Tuning a nanobody against a VapC family toxin

The target is a type II toxin-antitoxin system VapC family toxin from a Nitrospirota bacterium: MTETVFVDSFAWIAAINKSDDYHEISLKAIETFLKNGIKLITSNYVIIETINALSKAEFRKAVAEFVDKLEKSPSVEIITITDEIYNNAWMLYQQRMDKDWGITDCTSFEVMRIFNIKKAFTNDKHFEQAGYFLVLK

The starting binder is this nanobody, numbered sequentially along its chain: QVQLVESGGGLVQAGGSLRLSCGASGTDDILYRMGWYRQASGKQRELVASITDSGKTNYADSVKGRFTISRDNAKNTVYLQMNSLKPEDTAVYYCKAFKITPSDIDAYWGQGTQVTVSS

Modelled complex:
Amino acid sequence: MTETVFVDSFAWIAAINKSDDYHEISLKAIETFLKNGIKLITSNYVIIETINALSKAEFRKAVAEFVDKLEKSPSVEIITITDEIYNNAWMLYQQRMDKDWGITDCTSFEVMRIFNIKKAFTNDKHFEQAGYFLVLK
Amino acid sequence: QVQLVESGGGLVQAGGSLRLSCGASGTDDILYRMGWYRQASGKQRELVASITDSGKTNYADSVKGRFTISRDNAKNTVYLQMNSLKPEDTAVYYCKAFKITPSDIDAYWGQGTQVTVSS
């Protein structure tokens, strides 16, 4: 019943930026997933990454409104990256000297592990490399 | 299995016109978004035009006013009418479609069709 999808900054950036090739796709997919009972989980680090990617003044109002709406949504949970999650992600970062995984990705992988989430809404192949399925097939 | 098949490419003189078609098979569902991308030799693939199942269109700035995208939802077919063609429009044109399911976004690509615009 409780299928859960981790939402990465790719999807949020696309949903906010009207010029993004995936803008309409991201919005329609989010709407469809919620209507079909899917729980959406993201993290405060992913939200920070999203905000920073859209730092230009032209996006300021749209970003603020979207994040406020997201924080109030009963269908989206924003996980706070705790010291424990960060330390485990940092350990993963150090262990995988063979990967190009950024620290935000590693925190996302730790959240997905803790909450037993198997699927991510992203175009980032790092999630697939880490053993997760992608919403974008 | 959804399959996209392009047709209508070829060689044309500058100022001329071509009409590309892309048909989808392997699904009875209407595909949410269909569109055309192109890749010129040595360049990155770029969006040319897209159209949603409700008819909302999007065009690259370089083709606005010259190209028109349309679709037939009953046939899951998308068309690109290319007018006032320029040598810069020379590229392989790829059809792309998106199906949105209850929990996934499925993307499909065609094999591409060559468009060559001679001066």

All structures and binding outcomes here come from computation, not measurement.

How does R33->F affect the binder's affinity? Predicted affinity falls sharply, so the starting design remains the running best. In CDR1, R33 forms a salt bridge with target D21, hydrogen bonds to its backbone and rests against target I25. Phenylalanine keeps only the I25 contact, and the hydrogen bonds from binder Y37 to target D21 and binder K96 to target Y22 also disappear. A rigid ring may fit poorly here and unsettle its neighbours.

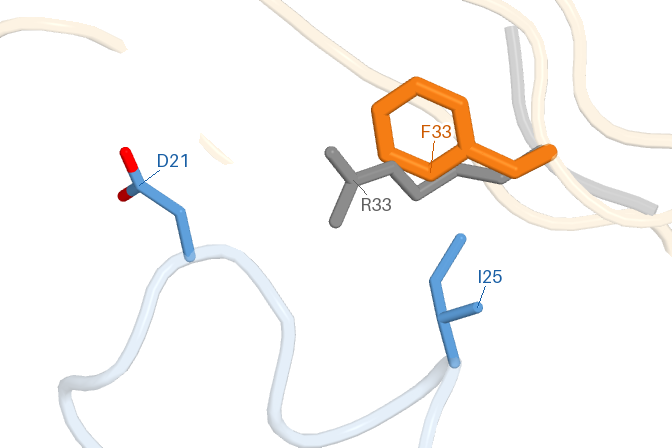
R33->F beside target D21 and I25, with the old side chain in gray, the new one in orange and target residues in blue. Only one of the repeated predictions is pictured each time, with dashes for its possible hydrogen bonds; the text counts only contacts that most of the models share.

Is Y32->F a gain or a loss for binding? A predicted gain, and it becomes the running best. Without its hydroxyl, this CDR1 ring still lies against target I25 and K28 and now meets target E24, as does binder T52. The plain ring probably settles more easily against the nonpolar parts of these helix side chains.

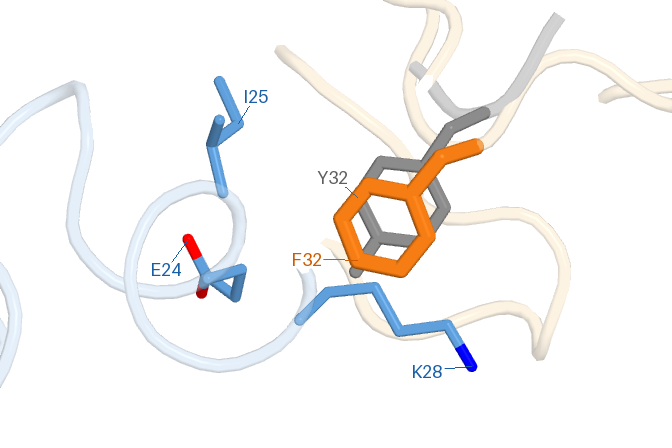
Y32->F with target E24, I25 and K28.

Would K56->L tighten or loosen the grip on the target? Neither, by the prediction, so K56 stays. This CDR2 lysine leans on target E24 and forms a salt bridge with it, whereas leucine only grazes it. The charge pair seems to add little, as is common where water competes for both partners.

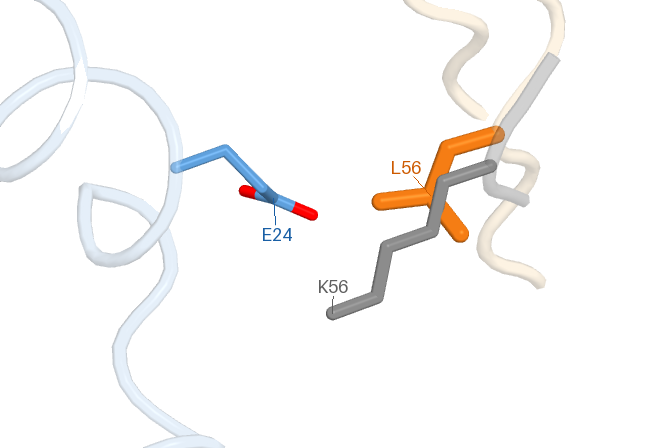
K56->L with target E24.

What is the expected affinity change for I105->S? A large decrease, and the substitution is dropped. In CDR3, I105 nestles among target I25, A29, F121, V135 and L136, while its backbone hydrogen bonds to the backbone of target V135 and K137. With serine, the binder cannot be placed reliably. A small polar side chain presumably leaves this hydrophobic pocket unfilled.

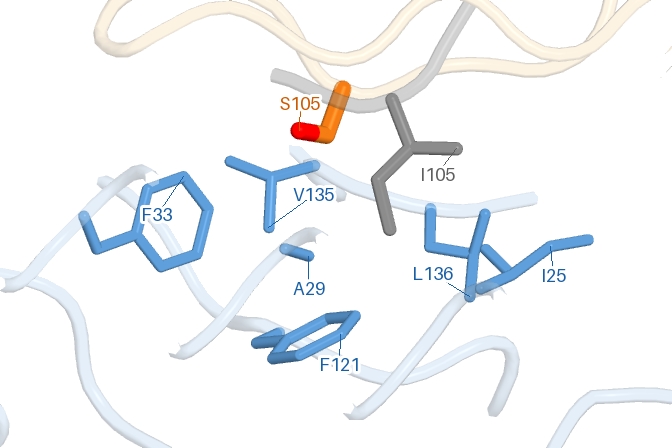
I105->S among target I25, A29, F33, F121, V135 and L136.

What does T52->I/F98->V do to affinity? Computed affinity decreases, leaving the running best unchanged. Position 52 in CDR2 touches target E24 either way, while valine at CDR3 position 98 keeps target I25 but no longer reaches Y22. Target D21 also loses its salt bridge to binder R33 and its hydrogen bond to binder Y37. Those losses may matter, but this step cannot assign them to either substitution.

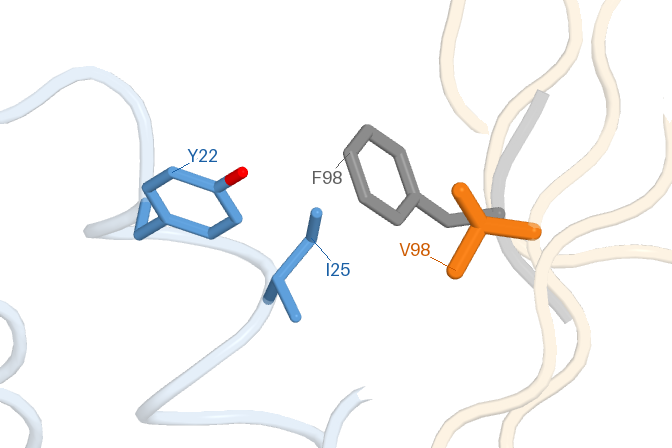
F98->V with target Y22 and I25.

Does R33->L/F98->V come out as a gain or a loss? A gain in modelled binding, and both substitutions join the running best. L33 and V98 each contact target I25, giving up the arginine's bonds to target D21 and the phenylalanine's contact with target Y22. In the binder's framework, Y37 loses its hydrogen bond to D21, while L47 comes to rest against that residue.

The D21 salt bridge is therefore dispensable in this setting. Two modest aliphatic side chains may fit well together around target I25. Since F98->V also appeared in a losing pair, its value may depend on its neighbours, and neither substitution earns the credit alone.

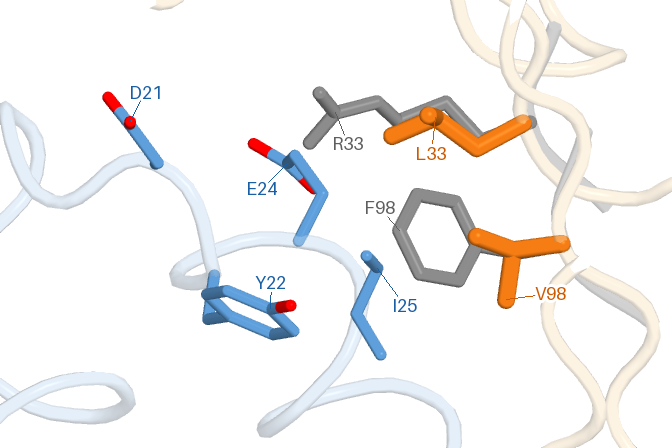
R33->L/F98->V with target D21, Y22, E24 and I25.

Would D29->S make the hold tighter or looser? Neither, in the model, and it is not kept. Neither side chain at this CDR1 position makes lasting contact with the target, which probably explains why removing the charge matters so little.

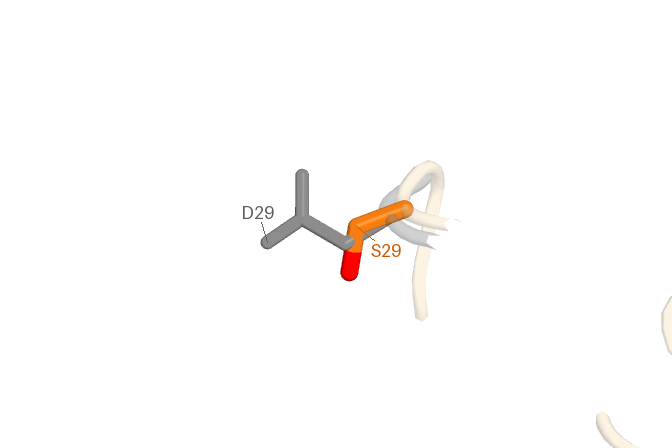
D29->S, with no target residue near enough to be drawn.

What affinity change is expected from F32->S/K56->R? A large decrease, so the pair is set aside. R56 preserves the lysine's contacts with target E24, but S32 only brushes target K28, where the ring covered E24, I25 and K28. The binder's L47 contact with target D21 and K96 hydrogen bond to target Y22 also go. New contacts, including a salt bridge from binder D53 to target K28, do not compensate. Losing the ring is the likelier cause, though it is not tested alone.

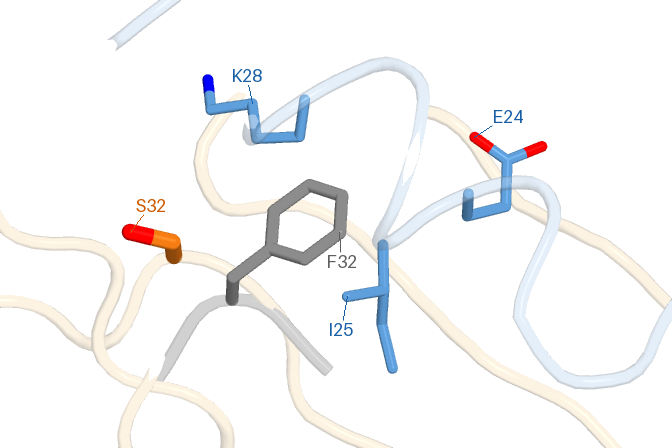
F32->S with target E24, I25 and K28.

How does affinity respond to I100->S? It drops steeply in the prediction, and I100 stays. This CDR3 isoleucine lies along the target helix at I25, K28, A29 and T32, and the serine variant yields no trustworthy binding arrangement. That suggests another hydrophobic anchor that serine is too small and polar to replace.

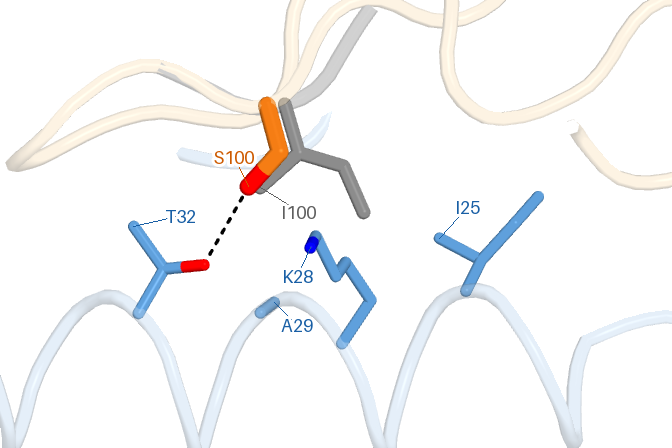
I100->S with target I25, K28, A29 and T32.

Does binding gain or lose from I105->L? It is predicted to lose heavily, so the running best stands. Leucine touches the same target pocket residues and keeps the backbone hydrogen bonds to target V135 and K137, so the contacts do not explain the result. One possibility is that isoleucine's branch next to the backbone better suits the pocket or the local chain shape.

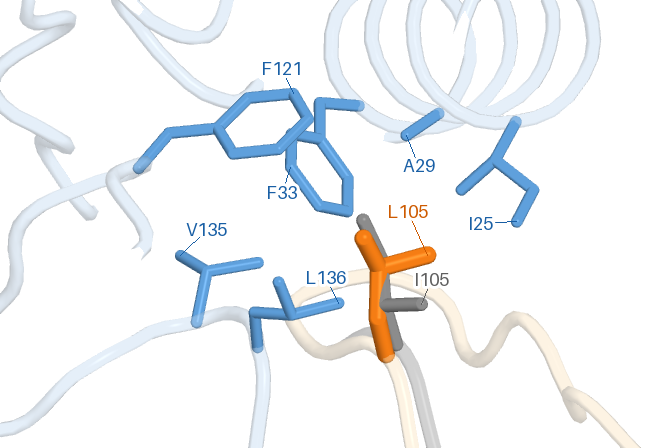
I105->L among target I25, A29, F33, F121, V135 and L136.

Would A107->Q tighten or loosen the grip? Tighten it, according to the prediction, and this becomes the running best. Alanine at this CDR3 position offers only a backbone hydrogen bond with target K137. Glutamine keeps that bond and also reaches target Y22, lying against it and hydrogen bonding to it. Its length and amide group seem well matched to a tyrosine, which offers both a flat surface and a polar tip. Binder K56 loses its packing against target E24, although their salt bridge remains.

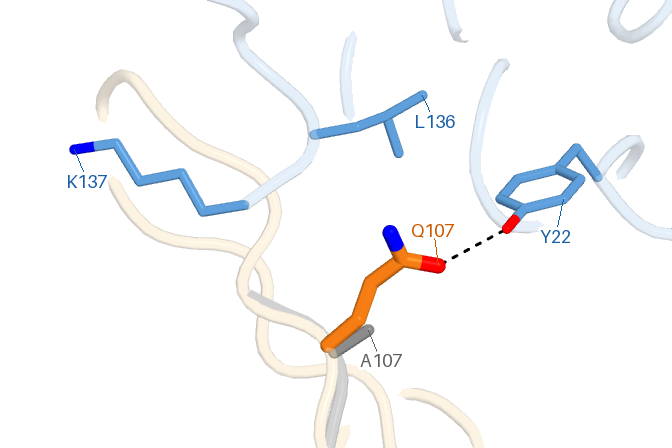
A107->Q with target Y22, L136 and K137.

What change in affinity should we expect from T101->Y/D104->H? None to speak of is predicted, and neither substitution is carried forward. In CDR3, position 101 only skims target T32 and F33 before and after. H104 trades the aspartate's salt bridges with target K119 and K137 for packing against V135 and K137, and binder S103 loses its backbone hydrogen bond to target K119. The new packing may offset these losses, or the polar links may be worth little.

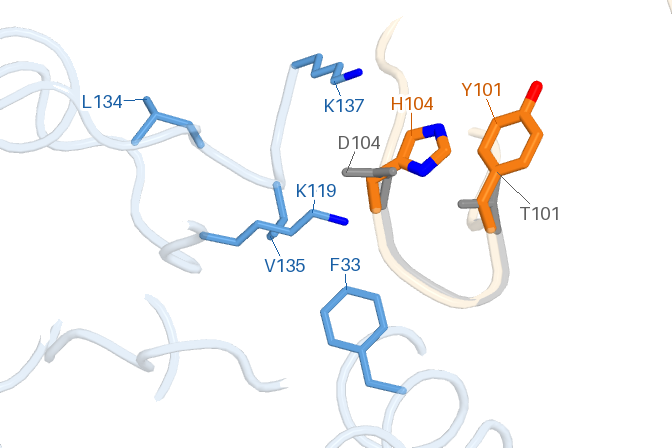
T101->Y/D104->H with target F33, K119, L134, V135 and K137.

What effect does F32->Y/S103->V have on affinity? Modelled affinity decreases greatly, and the pair is discarded. Y32 makes only glancing contact with target K28 and E31, losing the phenylalanine's seat on the helix. In CDR3, S103 had a backbone hydrogen bond to target K119, but V103 sits among target W12, K69, L70, S73 and V76. That is a different patch, so the predicted binding arrangement has shifted. Restoring tyrosine undoes an earlier gain, but valine may contribute too.

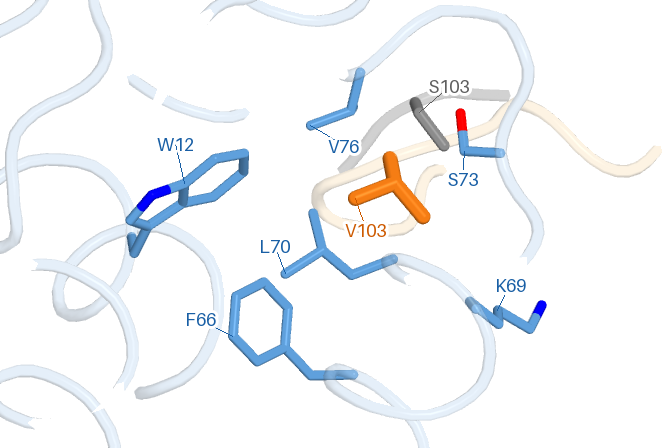
S103->V with target W12, F66, K69, L70, S73 and V76, the old binder laid onto the new pose.

Is T101->I/P102->S a gain or a loss? A predicted loss, so the running best holds. I101 gives up the threonine's faint contact with target T32 and F33. At position 102, proline's packing against target N36 gives way to a backbone hydrogen bond, while binder S103 swaps its backbone bond to target K119 for other hydrogen bonds to K119 and E3. Proline may help hold the CDR3 loop in shape, though the two effects cannot be separated.

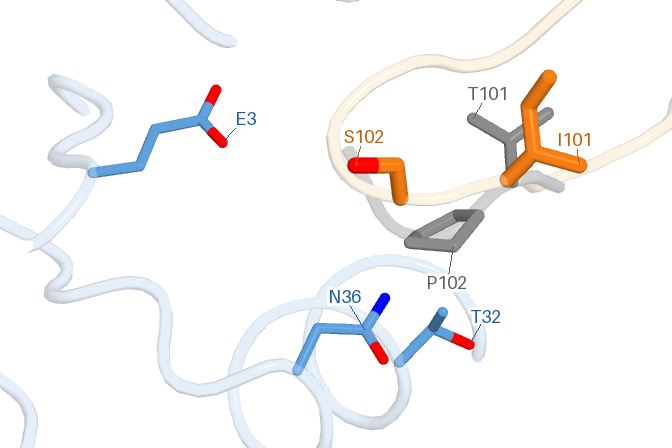
T101->I/P102->S with target E3, T32 and N36.

Does D106->I strengthen or weaken the hold? Neither is predicted, and D106 stays. Both side chains at this CDR3 position scarcely reach target K137. Even next door to binder I105, an extra hydrophobic group apparently has little to rest against.

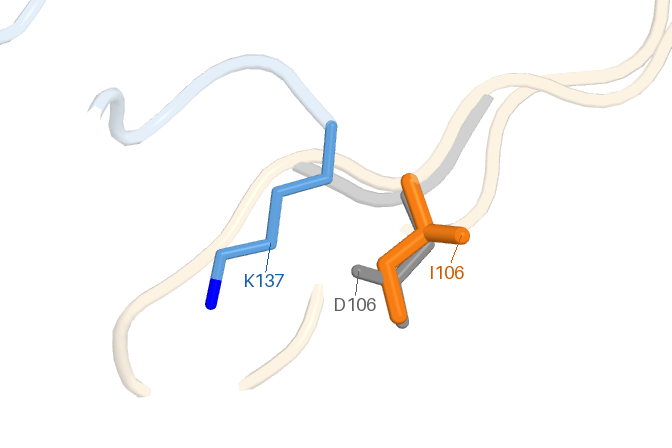
D106->I with target K137.

What is the expected affinity change for T52->S/I100->R? A large decrease, and neither is kept. Binder T52 had touched target E24, and I100 had covered the helix at target I25, K28, A29 and T32. The variant cannot be positioned with confidence. A long, charged arginine may suit that nonpolar surface poorly, especially near target K28. This agrees with the serine result at position 100, although T52->S may share the blame.

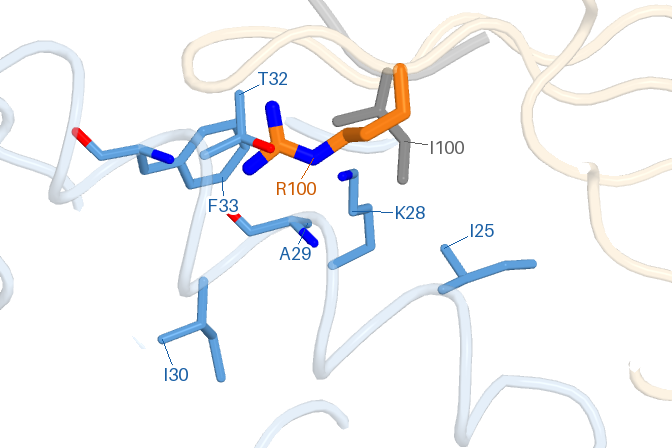
I100->R with target I25, K28, A29, I30, T32 and F33, the variant laid onto the earlier design's pose.

How does I105->F affect affinity? Predicted affinity falls a long way, so isoleucine stays. Phenylalanine retains the backbone hydrogen bonds and most pocket contacts, adding target Y22 and losing its packing against target V135. So small a change in contacts hardly explains the drop. Together with the leucine result, it suggests that the pocket selects for shape as well as hydrophobicity.

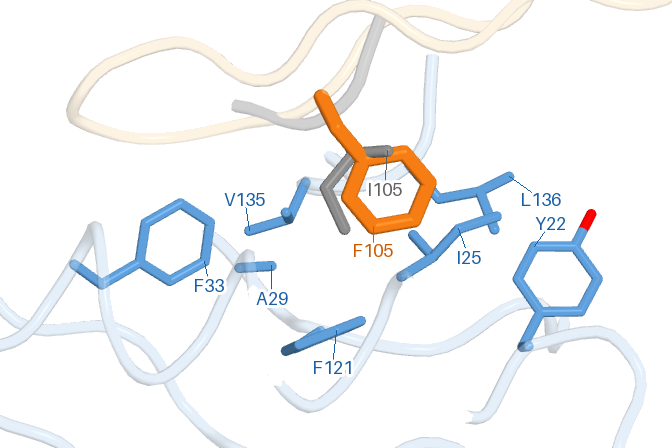
I105->F among target Y22, I25, A29, F33, F121, V135 and L136.

Is I105->S a gain or a loss now that the binder carries L33, V98 and Q107? Again a large predicted loss, and it is not kept. Serine only grazes target F33, V135 and L136, without isoleucine's pocket packing or backbone hydrogen bonds. Binder D104 also loses its salt bridges to target K119 and K137, which suggests that filling the pocket holds this stretch of CDR3 in place.

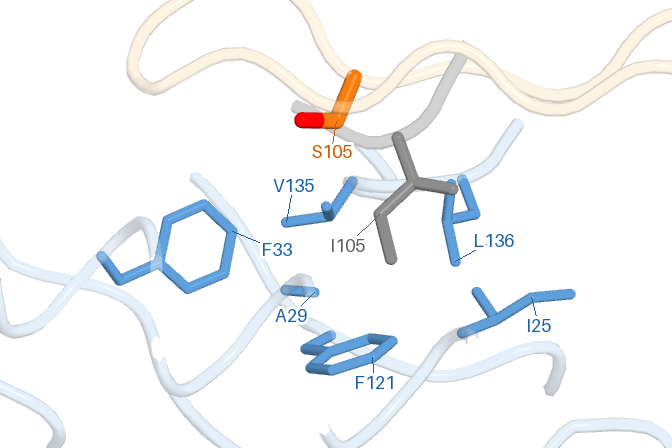
I105->S with target I25, A29, F33, F121, V135 and L136.

The best design overall carries Y32->F/R33->L/F98->V/A107->Q, has a confidently modelled interface and is predicted to bind far better than the start: QVQLVESGGGLVQAGGSLRLSCGASGTDDILFLMGWYRQASGKQRELVASITDSGKTNYADSVKGRFTISRDNAKNTVYLQMNSLKPEDTAVYYCKAVKITPSDIDQYWGQGTQVTVSS

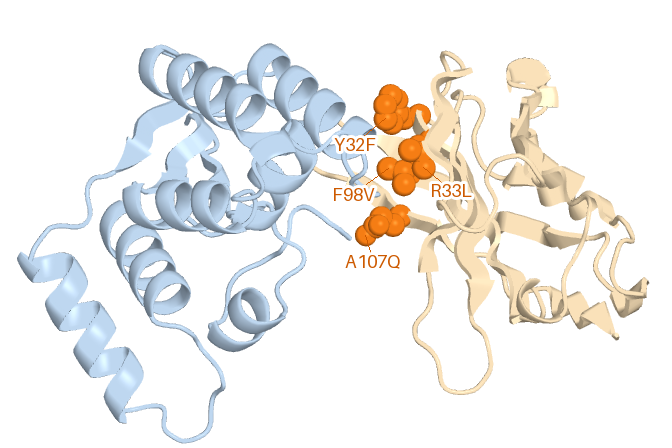
The whole final complex, with the target in pale blue, the binder in pale orange and the side chains that differ from the start as orange spheres.

Against this target, the predictions favor a binder anchored by two CDR3 isoleucines. I105 fills the pocket formed by target I25, A29, F121, V135 and L136, while I100 lies along the helix from I25 to T32. Backbone hydrogen bonds from binder positions 105 and 107 secure the target's C-terminal end, and glutamine at 107 also engages target Y22. Around target I25, the favored binder side chains are phenylalanine at 32 and the combination of leucine at 33 with valine at 98.

Salt bridges appear more negotiable, since those from binder positions 33, 56 and 104 are each lost in some variant at no net predicted cost. The substitutions at peripheral positions 29 and 106 make little difference. The predictions advise against serine, leucine or phenylalanine at 105, serine at 100, and phenylalanine at 33 alongside F98. Less directly, from paired substitutions, they also discourage arginine at 100 and removing the ring at 32 or the proline at 102.